# Mutating a minibinder against a Saprospiraceae guanylate kinase

The target, guanylate kinase from Saprospiraceae: MSTQGKIIIFTAPSGSGKTTLAKYALSIFPELSFSVSATTRNPRPTEVDGKDYYFVSHQQFQSLIEDHKLFEYQEVYSNQYYGTLHSELQRIWSENKVALFDIDVKGAYKIEQSKPKNVLTIFIKTSSLDVLHKRLVERASDSEESIEKRIKRASNELEYLKYFDYVITNDRLDLAKNMVKLLIEDFLKLP

The starting binder, 65 residues long: QILDSLSPEQEQILEIMFEEFSYFLQRNRRRLGKNGNGRSFLNLMIRFFEFYLEEFLKESDDSRR

Structure prediction before any mutation:
């Protein structure tokens, strides 16, 4: 059986529910397998190395670049790198599964610029920045200054939505989940 | 004869549907040359509208409780 090398990319401004929808997709489609990204940032208390990310040093990340181990990489914040490992794609495709990426908007845009045939890109947003702002405030985990920086970043990232295959508005999670299911079902039927 | 106003939930469903449809249509105009499959696009569009119609009608039934 030939390997198709299919990829599904979830991307979104922070706080739009990208990770929740990606986890939902993984839970209902046994054909999907999560691609664990490499990052140079420190893990959060709830994060597990090898599951949420491969947490590596800047020197290790540079070696990944020089050794051509990365499918794509992006400096997402100043001096904070994220990248997708070729070895993760090889692992997933050797199992005849579709790779699921949960990555930043600019990393996703970089992939879409190559106009790939076997890639589905889904951009997830809230209906407005006001809805996003309310969600960030309700989390009560960030300072007012931090929230304003995230809203500014989200505003810039929304300019990229026109480059992706589909846009999902996640004001209601139940509707967004069903639209994710519909889009992925359609993509999995393609040769 | 009485015309019922839309519930806030029904209004939200319509707003989401129209916004997503506008991007769905924009995708077709820009990406058909890449993949060239008008039949597949039409089938997905039909499924898109069937989904939102079902959700709209479901919210109407729930609002009667």
């Amino acid at each position: 059986m030939s390997t198709q090398g299919k990829i599904i990319i979830f991307t979104a401004p922070s706080g739009s529910g990208k990770t929740t929808l990606a986890k939902y997709a993984l839970s209902i489609f046994p054909e999907l397998s999560f691609s664990v990204s490499a990052t140079t940032r420190n893990p959060r208390p709830t994060e597990v190395d090898g599951k949420d990310y491969y947490f590596v040093s800047h020197q290790q990340f540079q070696s990944l670049i020089e050794d051509h181990k990365l499918f794509e990489y992006q400096e997402v914040y100043s001096n904070q790198y994220y990248g997708t490992l070729h070895s993760e794609l090889q692992r997933i495709w050797s199992e005849n599964k579709v790779a699921l990426f949960d990555i930043d908007v600019k990393g996703a845009y970089k992939i879409e610029q190559s106009k790939p045939k076997n890639v589905l890109t889904i951009f997830i947003k809230t209906s407005s920045l006001d809805v996003l702002h309310k969600r960030l405030v309700e989390r009560a985990s960030d300072s007012e200054e931090s929230i304003e920086k995230r809203i500014k970043r989200a505003s810039n990232e929304l300019e990229y939505l026109k480059y992706f295959d589909y846009v999902i508005t996640n004001d209601r999670l139940d509707l967004a989940k069903n639209m994710v299911k519909l889009l992925i079902e359609d993509f999995l039927k393609l040769p | 004869q009485i015309l019922d106003s839309l519930s806030p939930e029904q209004e939200q469903i319509l707003e989401i549907m129209f916004e997503e449809f506008s991007y769905f249509l924009q995708r077709n105009r820009r990406r058909l040359g890449k993949n060239g499959n008008g039949r597949s696009f039409l089938n997905l569009m039909i499924r898109f509208f069937e989904f939102y119609l079902e959700e709209f009608l479901k919210e109407s039934d729930d609002s009667r409780r």

Two binder helices form the interface. Helix 1 runs along the target's strand residues Tyr166 to Thr169, with salt bridges to nearby Lys125, Glu112 and Asp165. Helix 2 lies against a target helix that presents Leu175, Met179, Leu182 and Leu183. All structures and binding effects here are computed, and however plausible, they remain unmeasured predictions.

Every mutation is in the binder, and each design is built from and compared with the best design so far.

## p.Gln12His + p.Phe48Trp

This pair is predicted to be neutral. His12 trades glutamine's contact with target Arg172 for a hydrogen bond to Asp171, while Trp48 meets target Met179 as phenylalanine does. Binder Tyr23 gains backbone hydrogen bonds, but Glu19 loses its bond to target Thr169. Gains and losses may cancel, and neither mutation is kept.

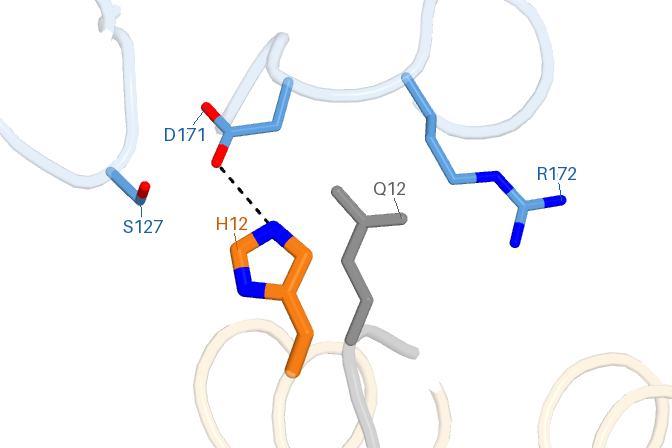
p.Gln12His near target Ser127, Asp171 and Arg172, with the old side chain gray, the new one orange and target residues blue. Throughout, dashed lines are the polar contacts of just the one model drawn; only those that persist from model to model count as bonds in the text.

## p.Glu9Ala + p.Glu19Arg

The design is predicted to bind more weakly and is dropped. It cannot be placed reliably on the target, so only the old contacts offer clues. Binder Glu9 merely grazes target Arg172, whereas Glu19 forms a salt bridge with Lys125 and a hydrogen bond to Thr169. Arginine at 19 would put a positive charge beside that lysine, the likelier problem.

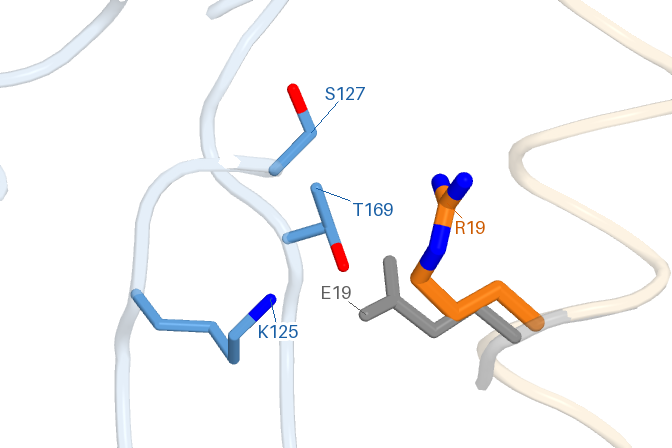
p.Glu19Arg with target Lys125, Ser127 and Thr169.

## p.Gln12Met + p.Tyr23Lys

These mutations are computed to be strongly unfavorable and are discarded. No dependable complex emerges. Binder Tyr23 normally covers target Leu161 and Val167, a nonpolar patch that a charged, flexible lysine probably suits poorly. Met12 also alters the contact with target Arg172, so the blame cannot be divided.

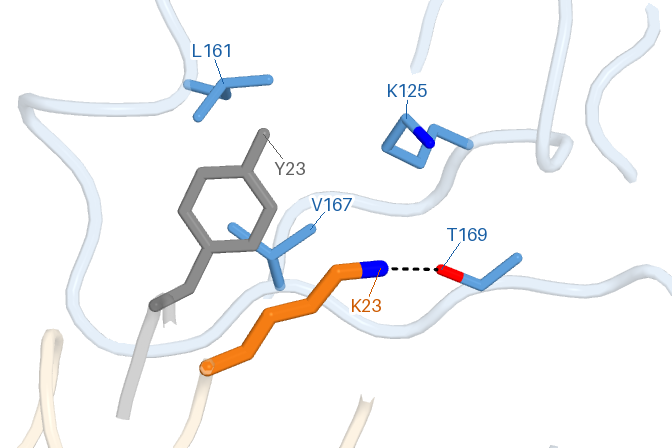
p.Tyr23Lys with target Lys125, Leu161, Val167 and Thr169.

## p.Gln12Arg + p.Arg47Tyr

This combination is predicted to impair binding severely and is not retained. Its placement is uncertain. Binder Arg47 lies against target Leu182 and pairs with Glu185, a salt bridge that tyrosine cannot make. Arg12, meanwhile, may be repelled by target Arg172.

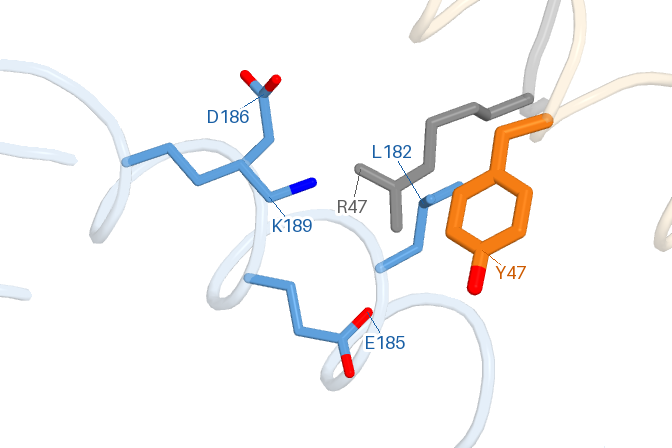
p.Arg47Tyr with target Leu182, Glu185, Asp186 and Lys189.

## p.Gln12Arg + p.Ile16Phe

A weaker binder is expected, so the starting design stays. With no trustworthy model of the complex, the causes are conjectural. Arg12 again brings like charge toward target Arg172, and a phenyl ring may fit badly where binder Ile16 rests on target Thr169.

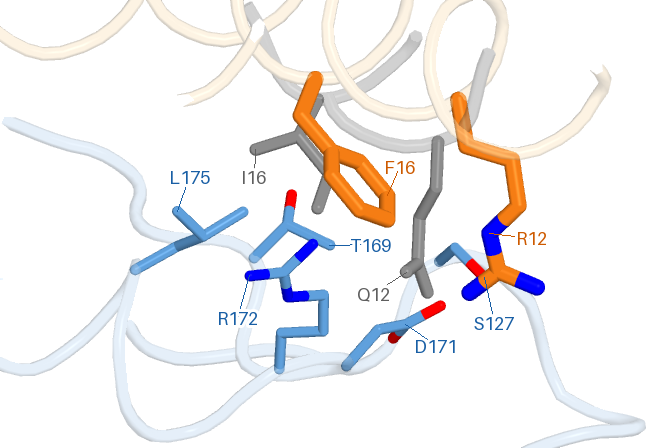
p.Ile16Phe + p.Gln12Arg with target Ser127, Thr169, Asp171, Arg172 and Leu175.

## p.Arg31Lys + p.Leu44Phe

The predicted effect is neutral, and neither change is adopted. Lys31 keeps arginine's salt bridge to target Asp165 but loses the one to Glu112. Phe44 retains leucine's contacts with target Tyr166, Leu182 and Leu183, though not Asp186, which now pairs with binder Arg47. The hydrophobic patch seems to accept a larger side chain without obvious benefit.

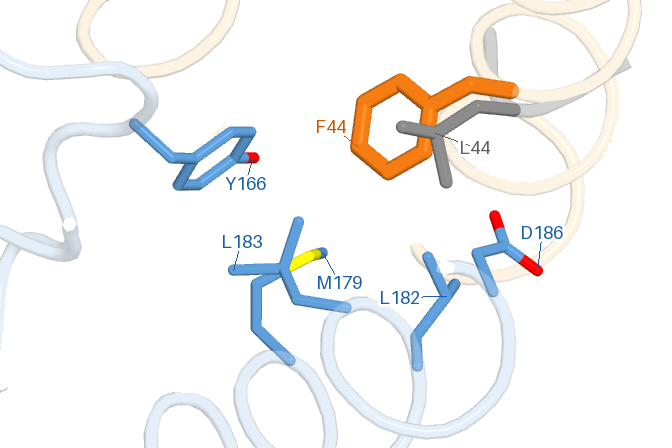
p.Leu44Phe with target Tyr166, Met179, Leu182, Leu183 and Asp186.

## p.Tyr23His + p.Arg27Pro

Together these are predicted to be highly deleterious and are set aside. The binder finds no convincing position. Proline removes Arg27's salt bridge to target Asp165 and, lacking a backbone amide hydrogen, may distort helix 1. Histidine at 23 also offers less nonpolar surface to target Leu161 and Val167.

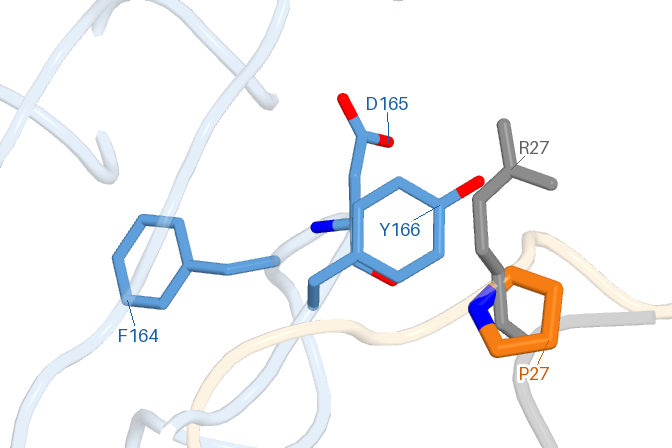
p.Arg27Pro, with the variant laid onto the earlier design's pose, beside target Phe164, Asp165 and Tyr166.

## p.Ile16Ser + p.Glu59Tyr

The computed effect is unfavorable, and the pair is rejected. The binding arrangement is unresolved, but both original side chains touch the target. Small, polar serine would cover less of target Thr169 than Ile16 does, and tyrosine cannot reproduce Glu59's salt bridge with target Arg172.

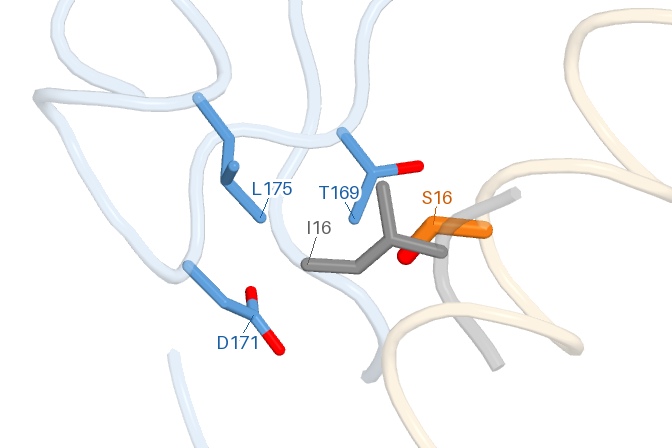
p.Ile16Ser with target Thr169, Asp171 and Leu175.

## p.Glu19Pro + p.Phe48Met

This design is expected to be a much weaker binder and goes no further. Its complex cannot be modelled with confidence. Pro19 gives up glutamate's links to target Lys125 and Thr169 and could kink helix 1. Methionine at 48 preserves hydrophobic character opposite target Met179, making proline the more plausible cause.

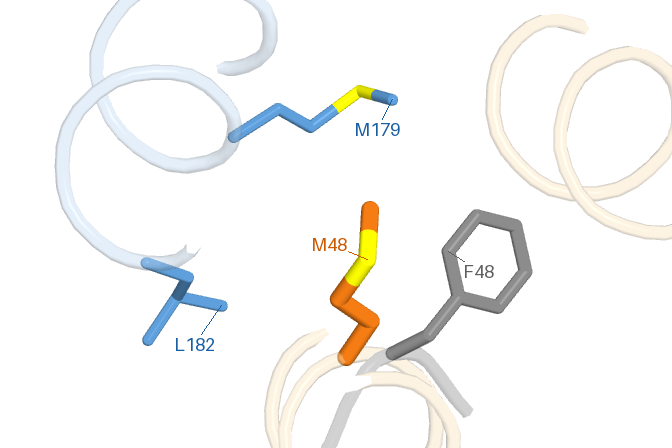
p.Phe48Met with target Met179 and Leu182.

## p.Glu9Gly + p.Glu20Asp

Predicted binding is essentially unchanged, so the starting design remains the best design so far. Position 9 only brushes target Arg172 with either residue. The shorter Asp20 keeps glutamate's contact with target Ile168 and its hydrogen bond to the Thr169 backbone, and also bonds to that threonine's side chain. Binder Glu19 loses its own bond to Thr169, perhaps offsetting the gain.

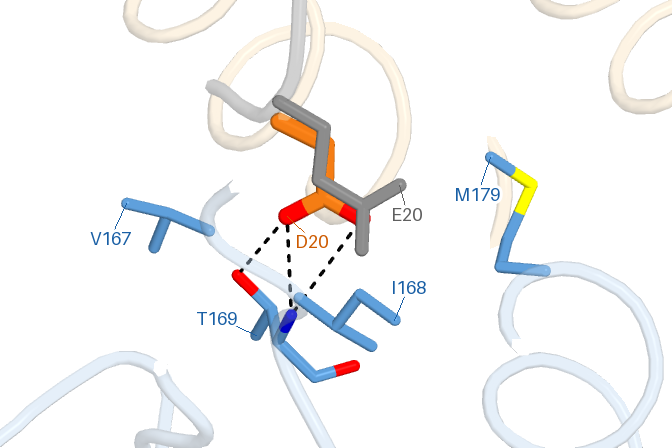
p.Glu20Asp with target Val167, Ile168, Thr169 and Met179.

## p.Arg31Leu + p.Phe48Met

This pair is predicted to improve binding, and both mutations are carried forward in a new best design so far. The contacts do not explain why. Leu31 gives up arginine's salt bridges to target Glu112 and Asp165 and makes no lasting target contact. Met48 meets target Met179 as before, and binder Leu44 loses touch with Leu182. Neither mutation can be credited alone, but Arg31's salt bridges appear dispensable.

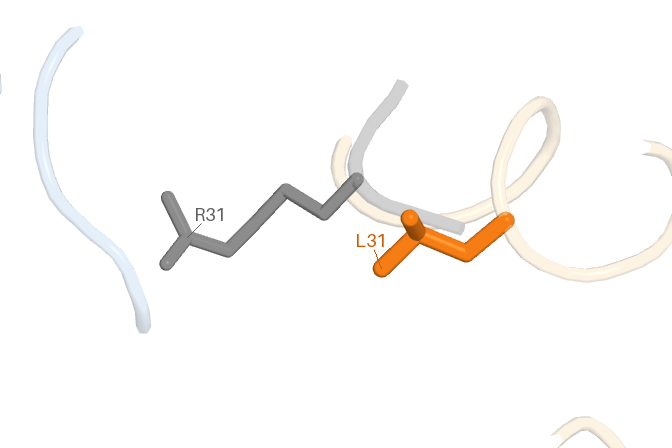
p.Arg31Leu, with the old binder laid onto the new pose and no target residue close enough to draw.

## p.Glu20Leu + p.Arg47Lys

The design is predicted to bind far more weakly, and both changes are abandoned. No reliable binding mode is found. A leucine side chain cannot make Glu20's hydrogen bond to the backbone of target Thr169. Lys47 preserves the positive charge, but may not reproduce arginine's fit against target Leu182 and Glu185.

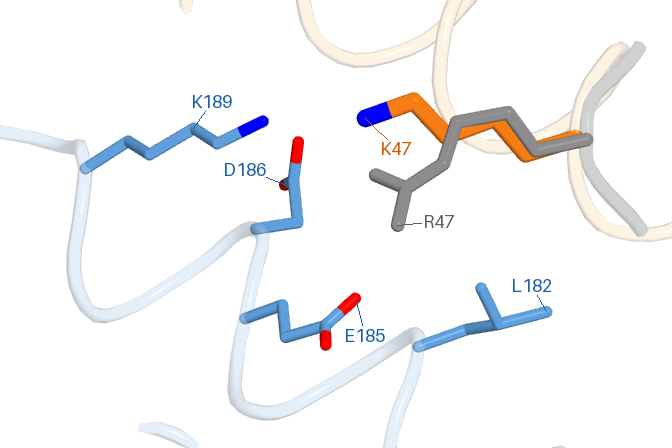
p.Arg47Lys with target Leu182, Glu185, Asp186 and Lys189.

## p.Phe24Trp + p.Ser40His

These mutations are predicted to be strongly beneficial, and both join Leu31 and Met48 in the best design so far. Where Phe24 contacts only target Tyr166, Trp24 also reaches Met179 and Leu183 and hydrogen-bonds to the Val167 backbone. Its indole offers both a broad nonpolar face and an NH donor, which suits a strand edge beside a hydrophobic patch.

Ser40 scarcely reaches target Asp186, whereas His40 bonds to its side chain and backbone and leans on Leu190. Binder Asn28 also gains a hydrogen bond to the backbone of target Asp165. Both mutations plausibly contribute, in unknown proportions.

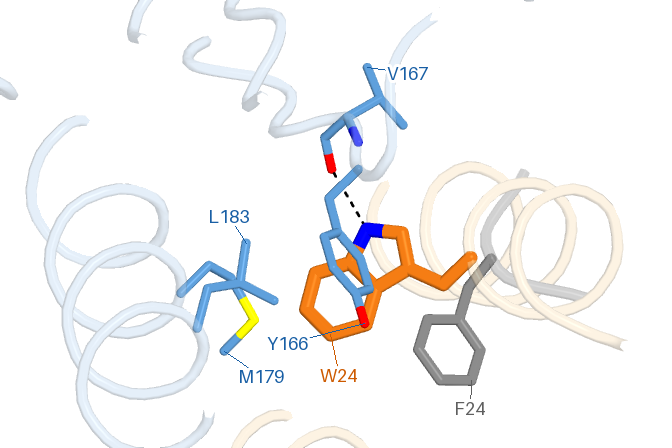
p.Phe24Trp with target Tyr166, Val167, Met179 and Leu183.

## p.Glu9Gly + p.Glu20Asp with Trp24 present

On this background the pair is computed to be very unfavorable and is not kept. Position 9 makes no stable target contact either way. Asp20 again bonds to target Thr169, but lacks Glu20's contact with Val167, and binder Trp24 loses Met179 and Leu183. Shortening residue 20 may unsettle the tryptophan one helical turn away, which would explain why the same pair is predicted to be neutral alongside Phe24.

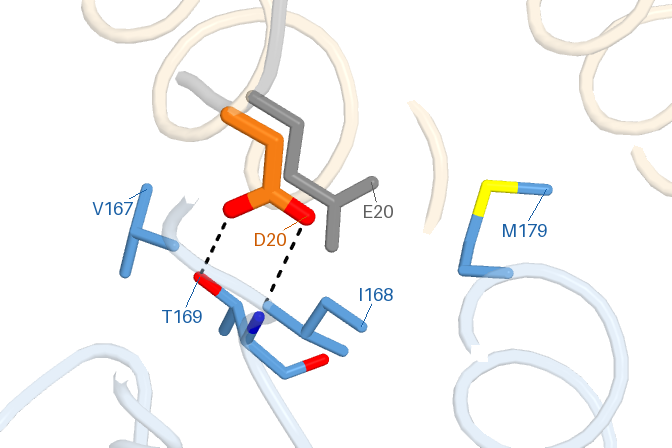
p.Glu20Asp with target Val167, Ile168, Thr169 and Met179.

## p.Glu20Asp + p.Tyr23His

Binding is predicted to be greatly impaired, so the best design so far stands. Asp20 again bonds to target Thr169 while losing Val167, and binder Trp24 parts from Leu183. His23 keeps much of tyrosine's footprint and touches target Lys162, but loses the hydrogen bond to the Leu161 backbone and the packing against Phe164. Binder Arg27 also loses its bond to the backbone of target Lys162. Either mutation could contribute.

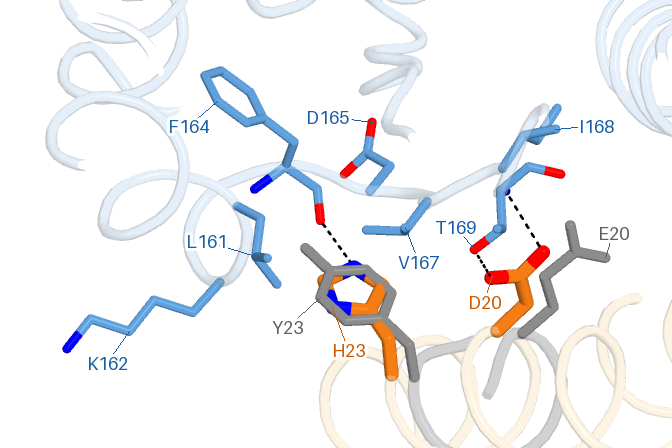
p.Tyr23His + p.Glu20Asp with target Leu161, Lys162, Phe164, Asp165, Val167, Ile168 and Thr169.

## What this target wants from a binder

The best design overall carries p.Phe24Trp + p.Arg31Leu + p.Ser40His + p.Phe48Met. It is predicted to bind far more tightly than the start, with a confidently modelled interface.

Its sequence: QILDSLSPEQEQILEIMFEEFSYWLQRNRRLLGKNGNGRHFLNLMIRMFEFYLEEFLKESDDSRR

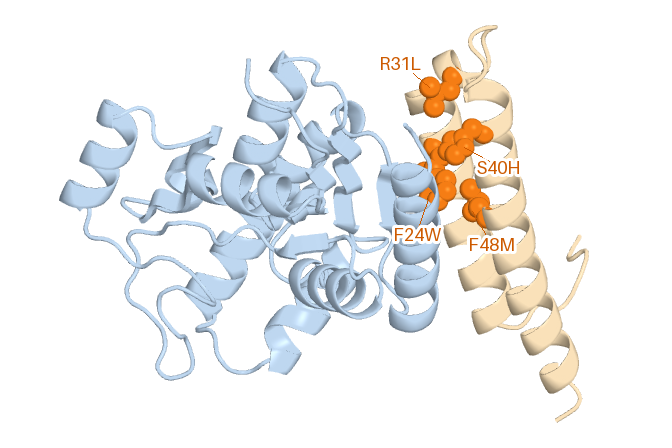
The final complex, with the target pale blue, the binder pale orange and side chains that differ from the start as orange spheres.

On binder helix 1, the predictions favor side chains that combine packing with hydrogen bonds to the target's backbone. Glu20 reaches target Thr169, Tyr23 reaches Leu161 and Phe164, Trp24 reaches Val167, and Arg27 reaches Lys162 through Phe164. Binder Ile16 covers target Thr169, and acidic Glu19 complements Lys125. Position 31 needs no positive charge.

On helix 2, they favor hydrophobic residues at 44, 48, 51 and 52 over the target's Leu175, Met179, Leu182 and Leu183. At the rim, binder His40 bonds to target Asp186 and Arg47 pairs with Glu185.

They argue against proline within helix 1, arginine at 12 or 19 near the target's positive charges, replacing Tyr23 or Arg47, and shortening Glu20 once Trp24 is present. Because all mutations come in pairs, each of these single-position lessons is an inference.